Variants of a minibinder against CheW

The target is chemotaxis protein CheW from Deferribacterales: MAVQQYVSFNLASEKYAVDIMYIEEIIRMMEVTHVPRAPEFIEGIINIRGKVIPVVDLKKKLNIGSFSHDNNTRIIIVNIRNKKVGFIVDSVNEVMRIDDNLIDEAPAVTLSMDRSYIKGVAKTNQGLIIIIDIGKVFSSGEENQLYGF

The starting binder is: QIPDELFDDLPRIRIRKHKGNIFLYFFDEDDGDYDDEGDPNVVAWRDDSNGDSTQISYSQYLRYISQ

The two are predicted to dock like this:
Amino acid sequence: MAVQQYVSFNLASEKYAVDIMYIEEIIRMMEVTHVPRAPEFIEGIINIRGKVIPVVDLKKKLNIGSFSHDNNTRIIIVNIRNKKVGFIVDSVNEVMRIDDNLIDEAPAVTLSMDRSYIKGVAKTNQGLIIIIDIGKVFSSGEENQLYGF
Amino acid sequence: QIPDELFDDLPRIRIRKHKGNIFLYFFDEDDGDYDDEGDPNVVAWRDDSNGDSTQISYSQYLRYISQ
């Protein structure tokens, strides 16, 4: 199995990538329905062909800022341990292959538990790309809250 | 190999995995799961485990997954 294929996307001025094996669908930004009393990290919900999917503003989740609606804004729908979650990103760039020897370990300052989701940094012909293990973005408590949706 | 403009031009990308292959469908319509009527806005790509990326038709995809 080829395990080195990634979808690259932007959050603010930086490039990120997630293993394509997590991703089921990428869609244009759509209206998100606010859910009263939802956990703070949940932006709201969307309905995709009858399925209700919680949506998370990835910039807000990673403390980079918050999303804005424009023509480039996308929702990346991933499957994390059989739970579908939509992540709002500023834009989606491409599918790319990244060799393991191009992925440098995360700097020591990012080894805290709060940033364990950073797998590493890849040097590519498009510059530096931050590799995210999307399965580690949520704490255990947050993940339990996602199952309520 | 997959053209970058497809990510900008088509509103929807469906990703499926089968026997070491990754299939990407680029749609023009939000509700479509596939194009069984020959819709010209549906573009399918097969990414195999050997690193090759090829454009395929939807009918070729159906043949791959039926094996």

All structures and binding changes described here are computed predictions, not laboratory observations.

1. Q: The first parent, or best design so far, is the starting binder. Its strand residue Ile13 packs against target Ile26 and pairs with its backbone, while Gly51 grazes target Arg97. True or false: I13M with G51E changes binding very little.
A: False; predicted binding deteriorates sharply, and the parent stays. The variant has no reliable placement on CheW, and neither change can be blamed alone.

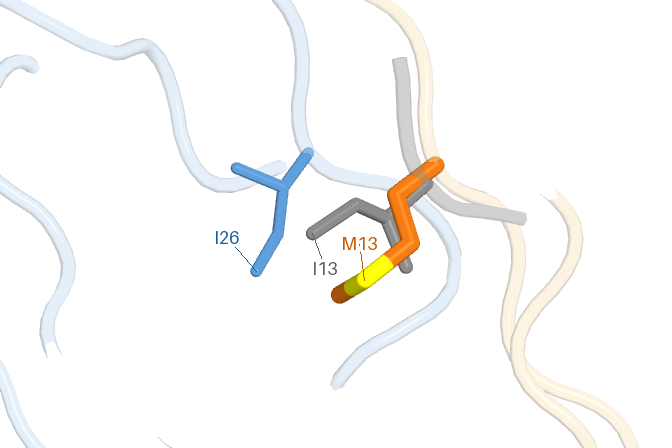
I13M is shown beside target Ile26, with the old side chain gray, the new one orange and the target residue blue. Each close-up shows one of several predicted models, with close polar atoms joined by dashes; the text follows the consensus of the predictions, so the two can differ.

2. Q: Binder Asp48 hydrogen-bonds through its backbone to target Arg97, which Gly51 brushes, while loop residue Asp33 has no steady contact. Could you say whether D33Y, D48R and G51D are favourable together?
A: No, they are predicted to be unfavourable and are dropped. No dependable complex emerges, though a new arginine might repel Arg97.

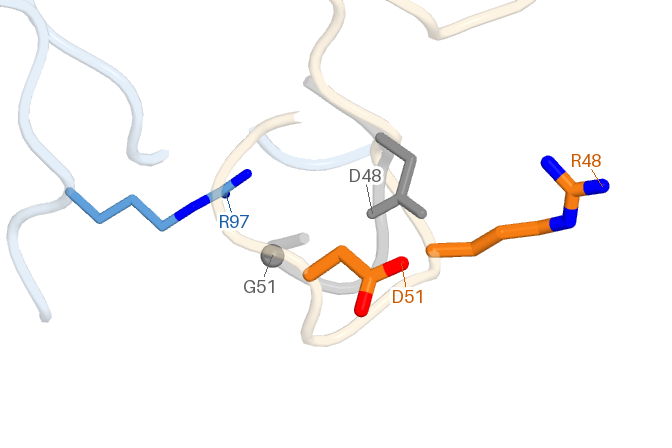
D48R and G51D are overlaid on the parent's pose near target Arg97.

3. Q: Phe7, in the binder's first helix, lies against target Val92, Asn93, Glu94 and Val95. Binder Ser49 has no steady partner, and Gly51 skims target Arg97. Is binding worse after F7H, S49K and G51Q?
A: Yes, it is modelled as worse, so the parent remains. The new contacts are uncertain, but smaller, more polar histidine may cover that target strand less well.

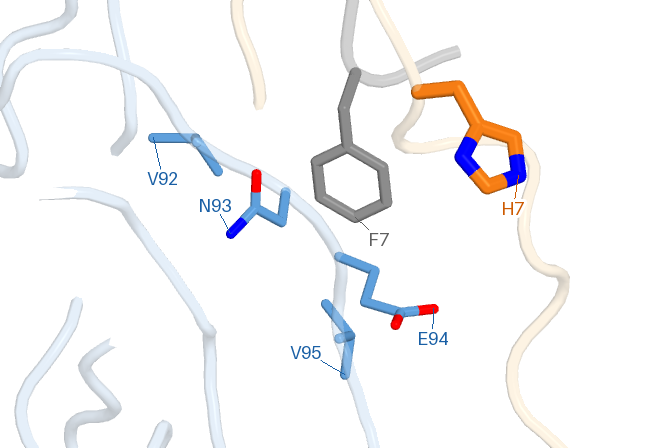
F7H is shown with target Val92, Asn93, Glu94 and Val95.

4. Q: Binder Ile13 meets target Ile26, Asp48 bonds to target Arg97, and Asp33 has no lasting contact. How would you characterise I13R, D33Y and D48Y?
A: Very unfavourable: predicted binding suffers greatly, and none is kept. The variant cannot be placed with confidence. A charge against hydrophobic Ile26 is one possible cost.

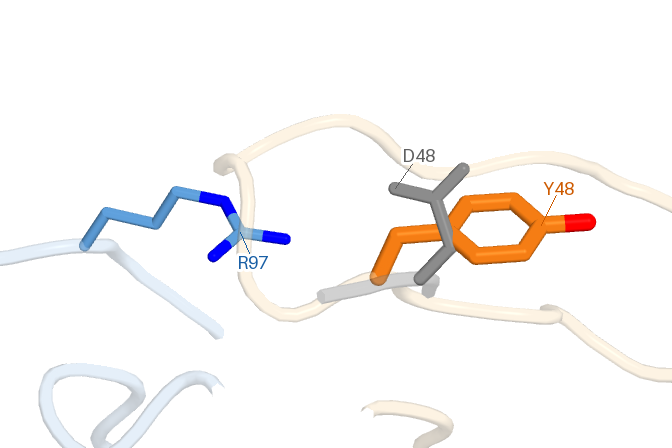
D48Y is overlaid on the parent's pose beside target Arg97.

5. Q: Asp8, in the binder's first helix, lightly touches target Arg28, Arg74 and Val92. True or false: D8K makes little difference.
A: False; computed binding improves, and this becomes the parent. Lys8 only grazes Arg74. Binder Pro11 gains packing on Arg74 and Ile22 on target Met21, while Phe7 loses Val92. Lysine near arginine offers no obvious attraction, so the benefit may be indirect.

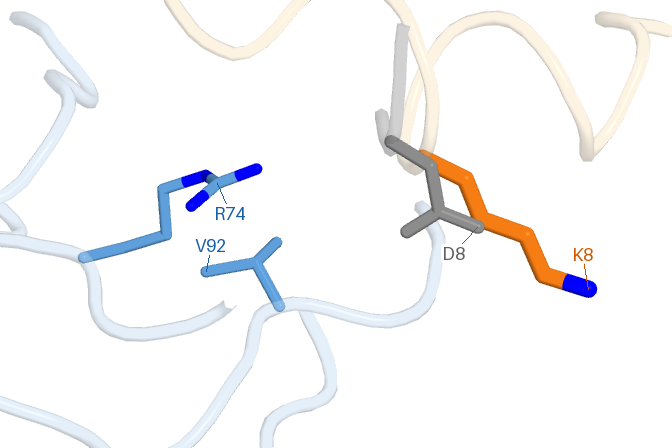
D8K is shown with target Arg74 and Val92.

6. Q: Asp47, on the binder's third strand, rests on target Gln5 and forms a salt bridge with target Arg97. Would you call D47I favourable?
A: Yes, the predicted gain is large, and Ile47 is carried forward. It keeps the Gln5 packing without the salt bridge, while binder Asp4, Phe7 and Leu24 gain packing on target Glu94, Val92 and Ile20, respectively. Isoleucine favours strands and costs less to bury than aspartate, which probably outweighs the lost charge pair.

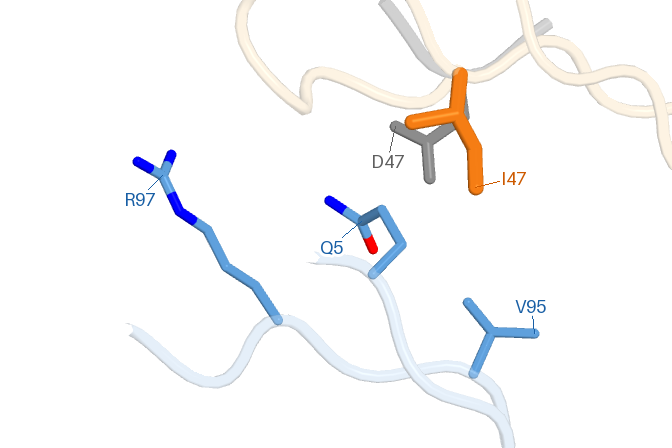
D47I is shown with target Gln5, Val95 and Arg97.

7. Q: Binder Phe7 covers target Val92 through Val95, and Ser49 brushes target Val3. Binder Ile15 packs against target Ile20 and Ile23 and pairs with the Glu24 backbone. Do F7M, I15Y and S49M make a worse binder?
A: Yes, a far worse one by prediction, and the parent stands. No trustworthy arrangement is found. Tyrosine may crowd the Ile15 site and methionine lacks a flat aromatic face, but this step cannot separate those effects.

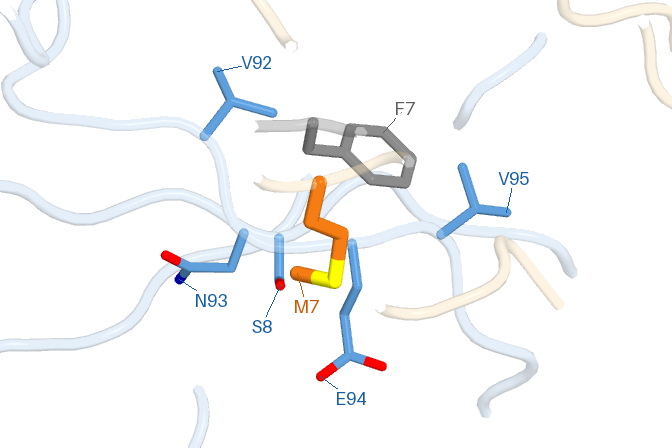
F7M is overlaid on the parent's pose near target Ser8 and Val92 through Val95.

8. Q: Lys17, on the binder's first strand, hydrogen-bonds to the backbones of target Ile20, Met21 and Ile23 and leans on Met21. Binder Gly51 skims target Val3 and Gln5. What is the effect of K17V with G51N?
A: Unfavourable: modelled binding suffers, and both are discarded. Val17 retains only the Met21 packing, while Asn51 bonds to Gln5 and contacts target Arg97. Those additions apparently cannot replace the bonds from lysine's amino group.

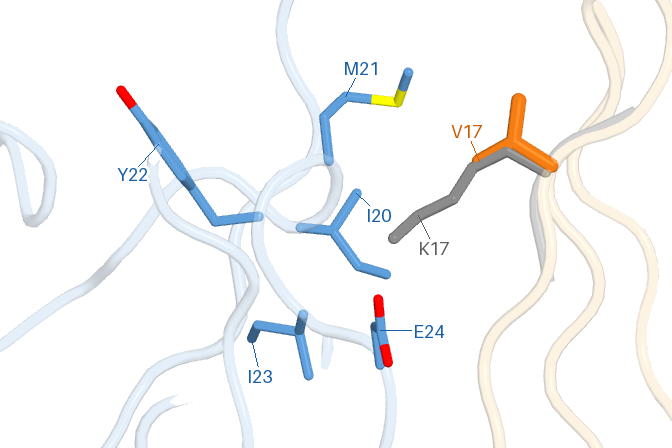
K17V is shown with target Ile20 through Glu24.

9. Q: Ser66, in the binder's second helix, has no steady target contact. True or false: S66A changes binding very little.
A: True; predicted binding is about the same, and the parent is retained. Ala66 also has no lasting partner, which likely explains the indifference.

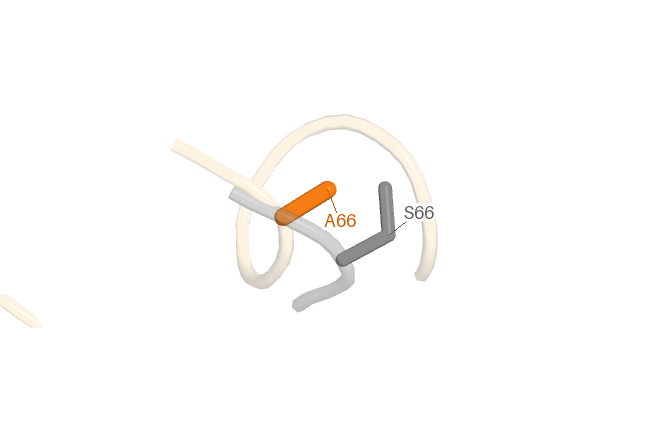
S66A is shown with no target residue close enough to draw.

10. Q: Binder Lys17 bonds to the target backbone around Met21, and the backbone of loop residue Asn50 bonds to target Arg97. May I ask whether K17V with N50D is favourable?
A: No, it is computed to be unfavourable and is not kept. Val17 still touches Met21 without the hydrogen bonds, and Asp50 scarcely reaches Arg97. Two setbacks sharing K17V suggest that lysine matters, although neither isolates it.

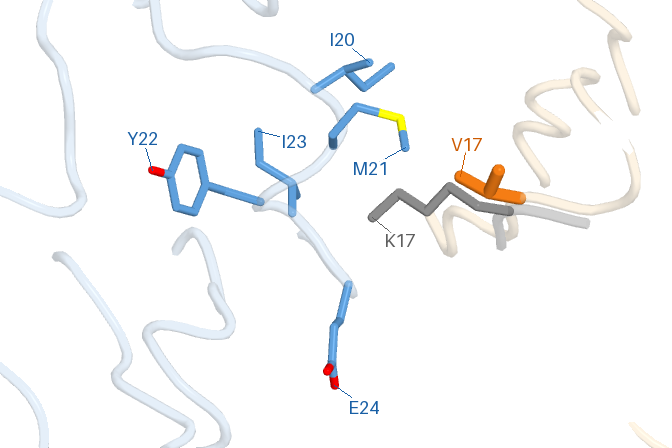
K17V is shown beside target Ile20, Met21, Tyr22, Ile23 and Glu24.

11. Q: Ile22, on the binder's second strand, nestles against target Gln5, Ile20 and Met21. Is binding worse after I22W?
A: Yes, it is expected to be worse, so Ile22 stays. Trp22 keeps Ile20 and Met21 but loses Gln5. Binder Lys17 loses its bonds to Ile20 and Met21, and Asp4 its packing on target Glu94, although Asp52 gains a salt bridge to target Arg97. The bulky ring seems to disturb the neighbouring lysine's fit.

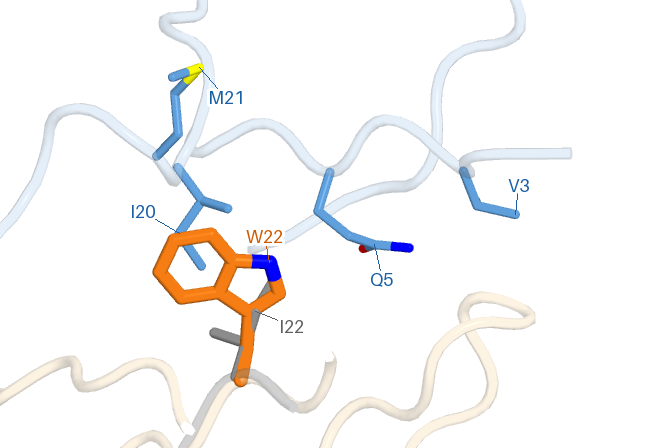
I22W is shown with target Val3, Gln5, Ile20 and Met21.

12. Q: Binder helix residue Asp4 presses against the like-charged target Glu94, while loop Gly32 and strand Ala44 lack steady contacts. How would you characterise D4S, G32V and A44T?
A: Favourable: predicted binding improves, and all three enter the parent. Ser4 just brushes target Asn93 and Glu94, and Val32 and Thr44 have no steady partners. Binder Arg12 and Arg14 gain packing on target Ile27 and Glu25, respectively, and binder Asp28 forms a salt bridge with target Arg28. Relief of charge repulsion is plausible, though D4S is not tested alone.

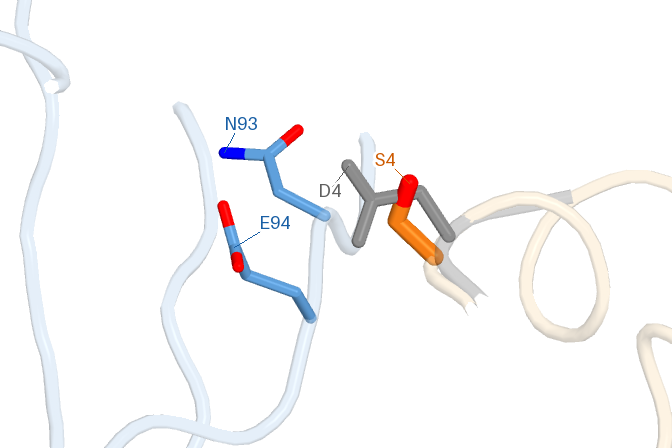
D4S is shown with target Asn93 and Glu94.

13. Q: Binder Phe7 spans target Val92 through Val95, and Ile13 holds target Ile26. True or false: F7H with I13M hardly alters binding.
A: False; modelled binding deteriorates greatly, and the parent stays. His7 packs only against Asn93, while Met13 keeps the Ile26 contacts and reaches Val95. Binder Leu24 shifts from target Ile20 to Val95, and target Arg28 gains a backbone bond with binder Pro11 but loses its salt bridge with binder Asp30. Reduced helix packing may contribute, but I13M also appears in step 1 and could share the blame.

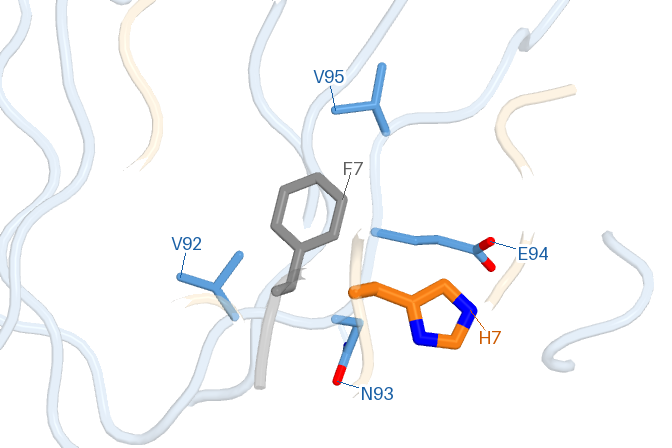
F7H is shown against target Val92 through Val95.

14. Q: Arg14, on the binder's first strand, packs and forms a salt bridge with target Glu25, but also lies against positive target Arg49. Could you say whether R14H is favourable?
A: It is predicted to be neutral, and Arg14 remains. His14 packs against Glu25 and hydrogen-bonds to it. Losing both an attraction and a repulsion may roughly balance out.

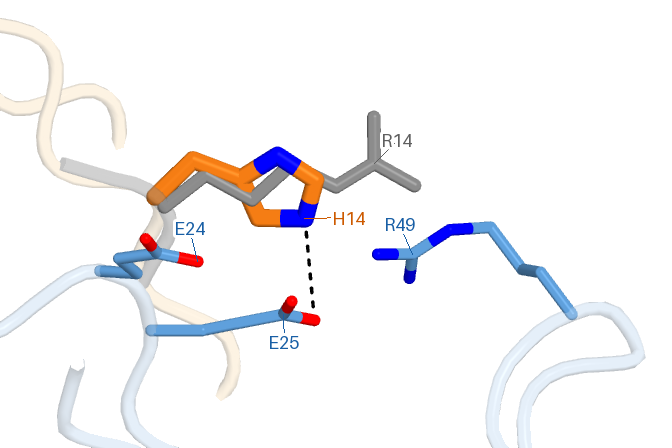
R14H is shown with target Glu24, Glu25 and Arg49.

15. Q: Neither Asp9 in the binder's first helix nor Tyr25 on its second strand steadily touches CheW. Is binding worse after D9N and Y25F?
A: No, computed binding is far better, giving a new parent. Neither new residue makes steady contact either. Binder Pro11 gains a backbone bond with target Arg28, and Val32 settles onto target Ile27 and Met30, while binder Arg14 and Asp28 lose their salt bridges. The binder may sit differently, but the contacts do not reveal which change is responsible.

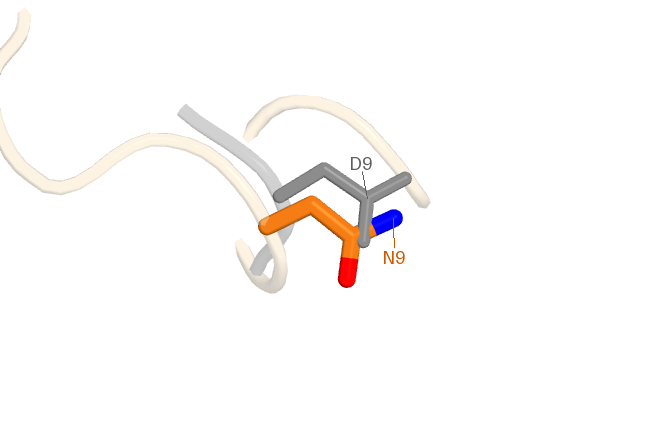
D9N is shown with no target residue near enough to draw.

16. Q: Binder Ile15 rests on target Ile20 and Ile23, and Ile22 on target Gln5, Ile20 and Met21. Binder loop residue Asp35 forms a salt bridge with target Arg49. What is the effect of I15L, I22T and D35I?
A: Unfavourable: predicted binding suffers, and the parent is kept. Leu15 preserves its contacts and adds packing on target Glu24, but Thr22 holds only Ile20 and Ile35 loses Arg49. Binder Val32 also loses its packing. These losses probably outweigh the polar contacts gained elsewhere.

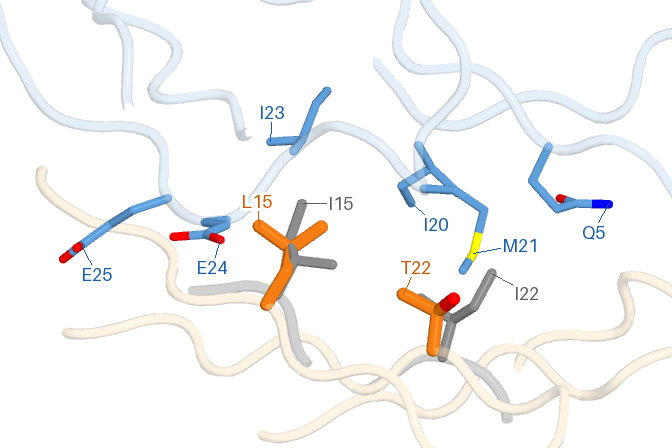
I15L and I22T are shown with target Gln5, Ile20, Met21 and Ile23 through Glu25.

17. Q: Binder Lys17 bonds to the backbones of target Ile20, Met21 and Ile23. Binder Val32 lies on target Ile27, Met30 and Ile48, its backbone bonding to target Arg49, while helix residue Ile65 has no steady partner. True or false: K17R, V32D and I65L change binding very little.
A: False; binding is expected to deteriorate, and none is adopted. Arg17 trades the Met21 hydrogen bond for a salt bridge with target Glu24. Asp32 and Leu65 make no lasting contact, and binder Asp33 loses Arg49. A charge at position 32 likely suits the hydrophobic patch poorly, though Arg17 may also contribute.

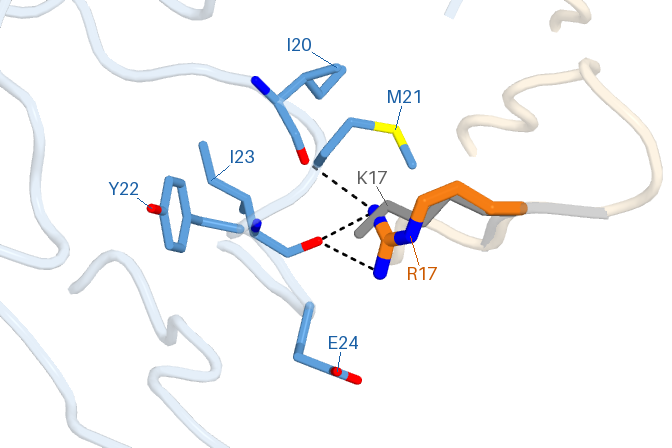
K17R is shown with target Ile20 through Glu24.

18. Q: Binder Ser4 grazes target Asn93 and Glu94, Arg14 sits near target Arg49, and Ile47 rests on target Gln5. Would you call S4D, R14D and I47M favourable?
A: No, they are unfavourable by prediction, and the parent stands. Asp4 lies near Glu94 and Asp14 near target Glu25, while Met47 touches Gln5 and target Val95. Despite new polar contacts elsewhere, binder Pro11 loses its backbone bond and Val32 its packing on target Ile27 and Met30. Repulsion between acids is a likely contributor.

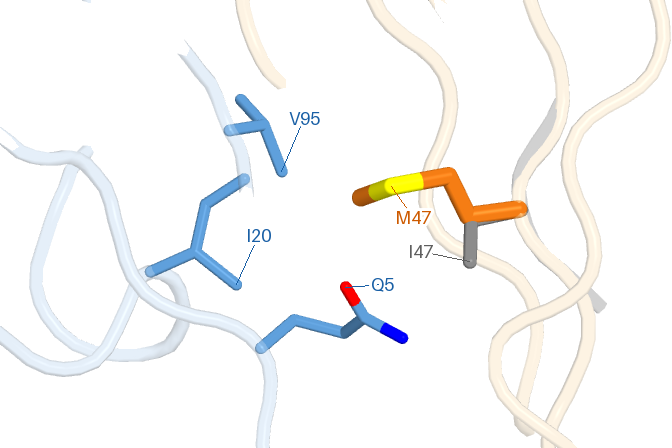
I47M is shown with target Gln5, Ile20 and Val95.

The best design overall comes from step 15, carries D4S, D8K, D9N, Y25F, G32V, A44T and D47I, and is predicted to bind far better than the start: QIPSELFKNLPRIRIRKHKGNIFLFFFDEDDVDYDDEGDPNVVTWRIDSNGDSTQISYSQYLRYISQ

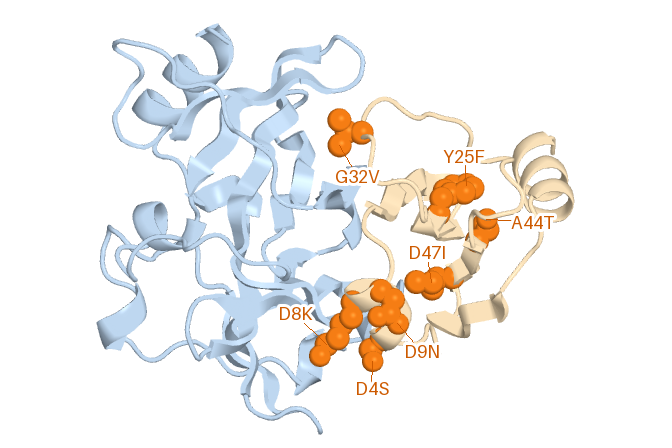
The final complex is shown with the target pale blue, the binder pale orange and the side chains that differ from the start as orange spheres.

The predictions favour a binder whose Pro11, Ile13 and Ile15 pair backbone to backbone with target Arg28, Ile26 and Glu24, surrounded by well-fitted hydrophobic side chains. These are isoleucine at binder position 13 against target Ile26, isoleucines at 15 and 22 around target Ile20, and phenylalanine at 7 across target Val92 through Val95. Valine at 32 covers target Ile27, Met30 and Ile48. The clearest single preference is for isoleucine over aspartate at 47, beside target Gln5, even at the cost of a salt bridge.

Among polar residues, the models favour binder Lys17 bonding to the target backbone and lysine over aspartate at 8, with binder Arg12, Asp30 and Asp35 meeting opposite charges on target Glu25, Arg28 and Arg49. Positions without direct contact, such as the pair 9 and 25, can also matter. The predictions argue against tryptophan at 22. Less certainly, because those changes come in groups, they also argue against acids near target Glu25 or Glu94, a charge at binder position 32, and replacing binder Phe7, Ile13, Ile15 or Lys17.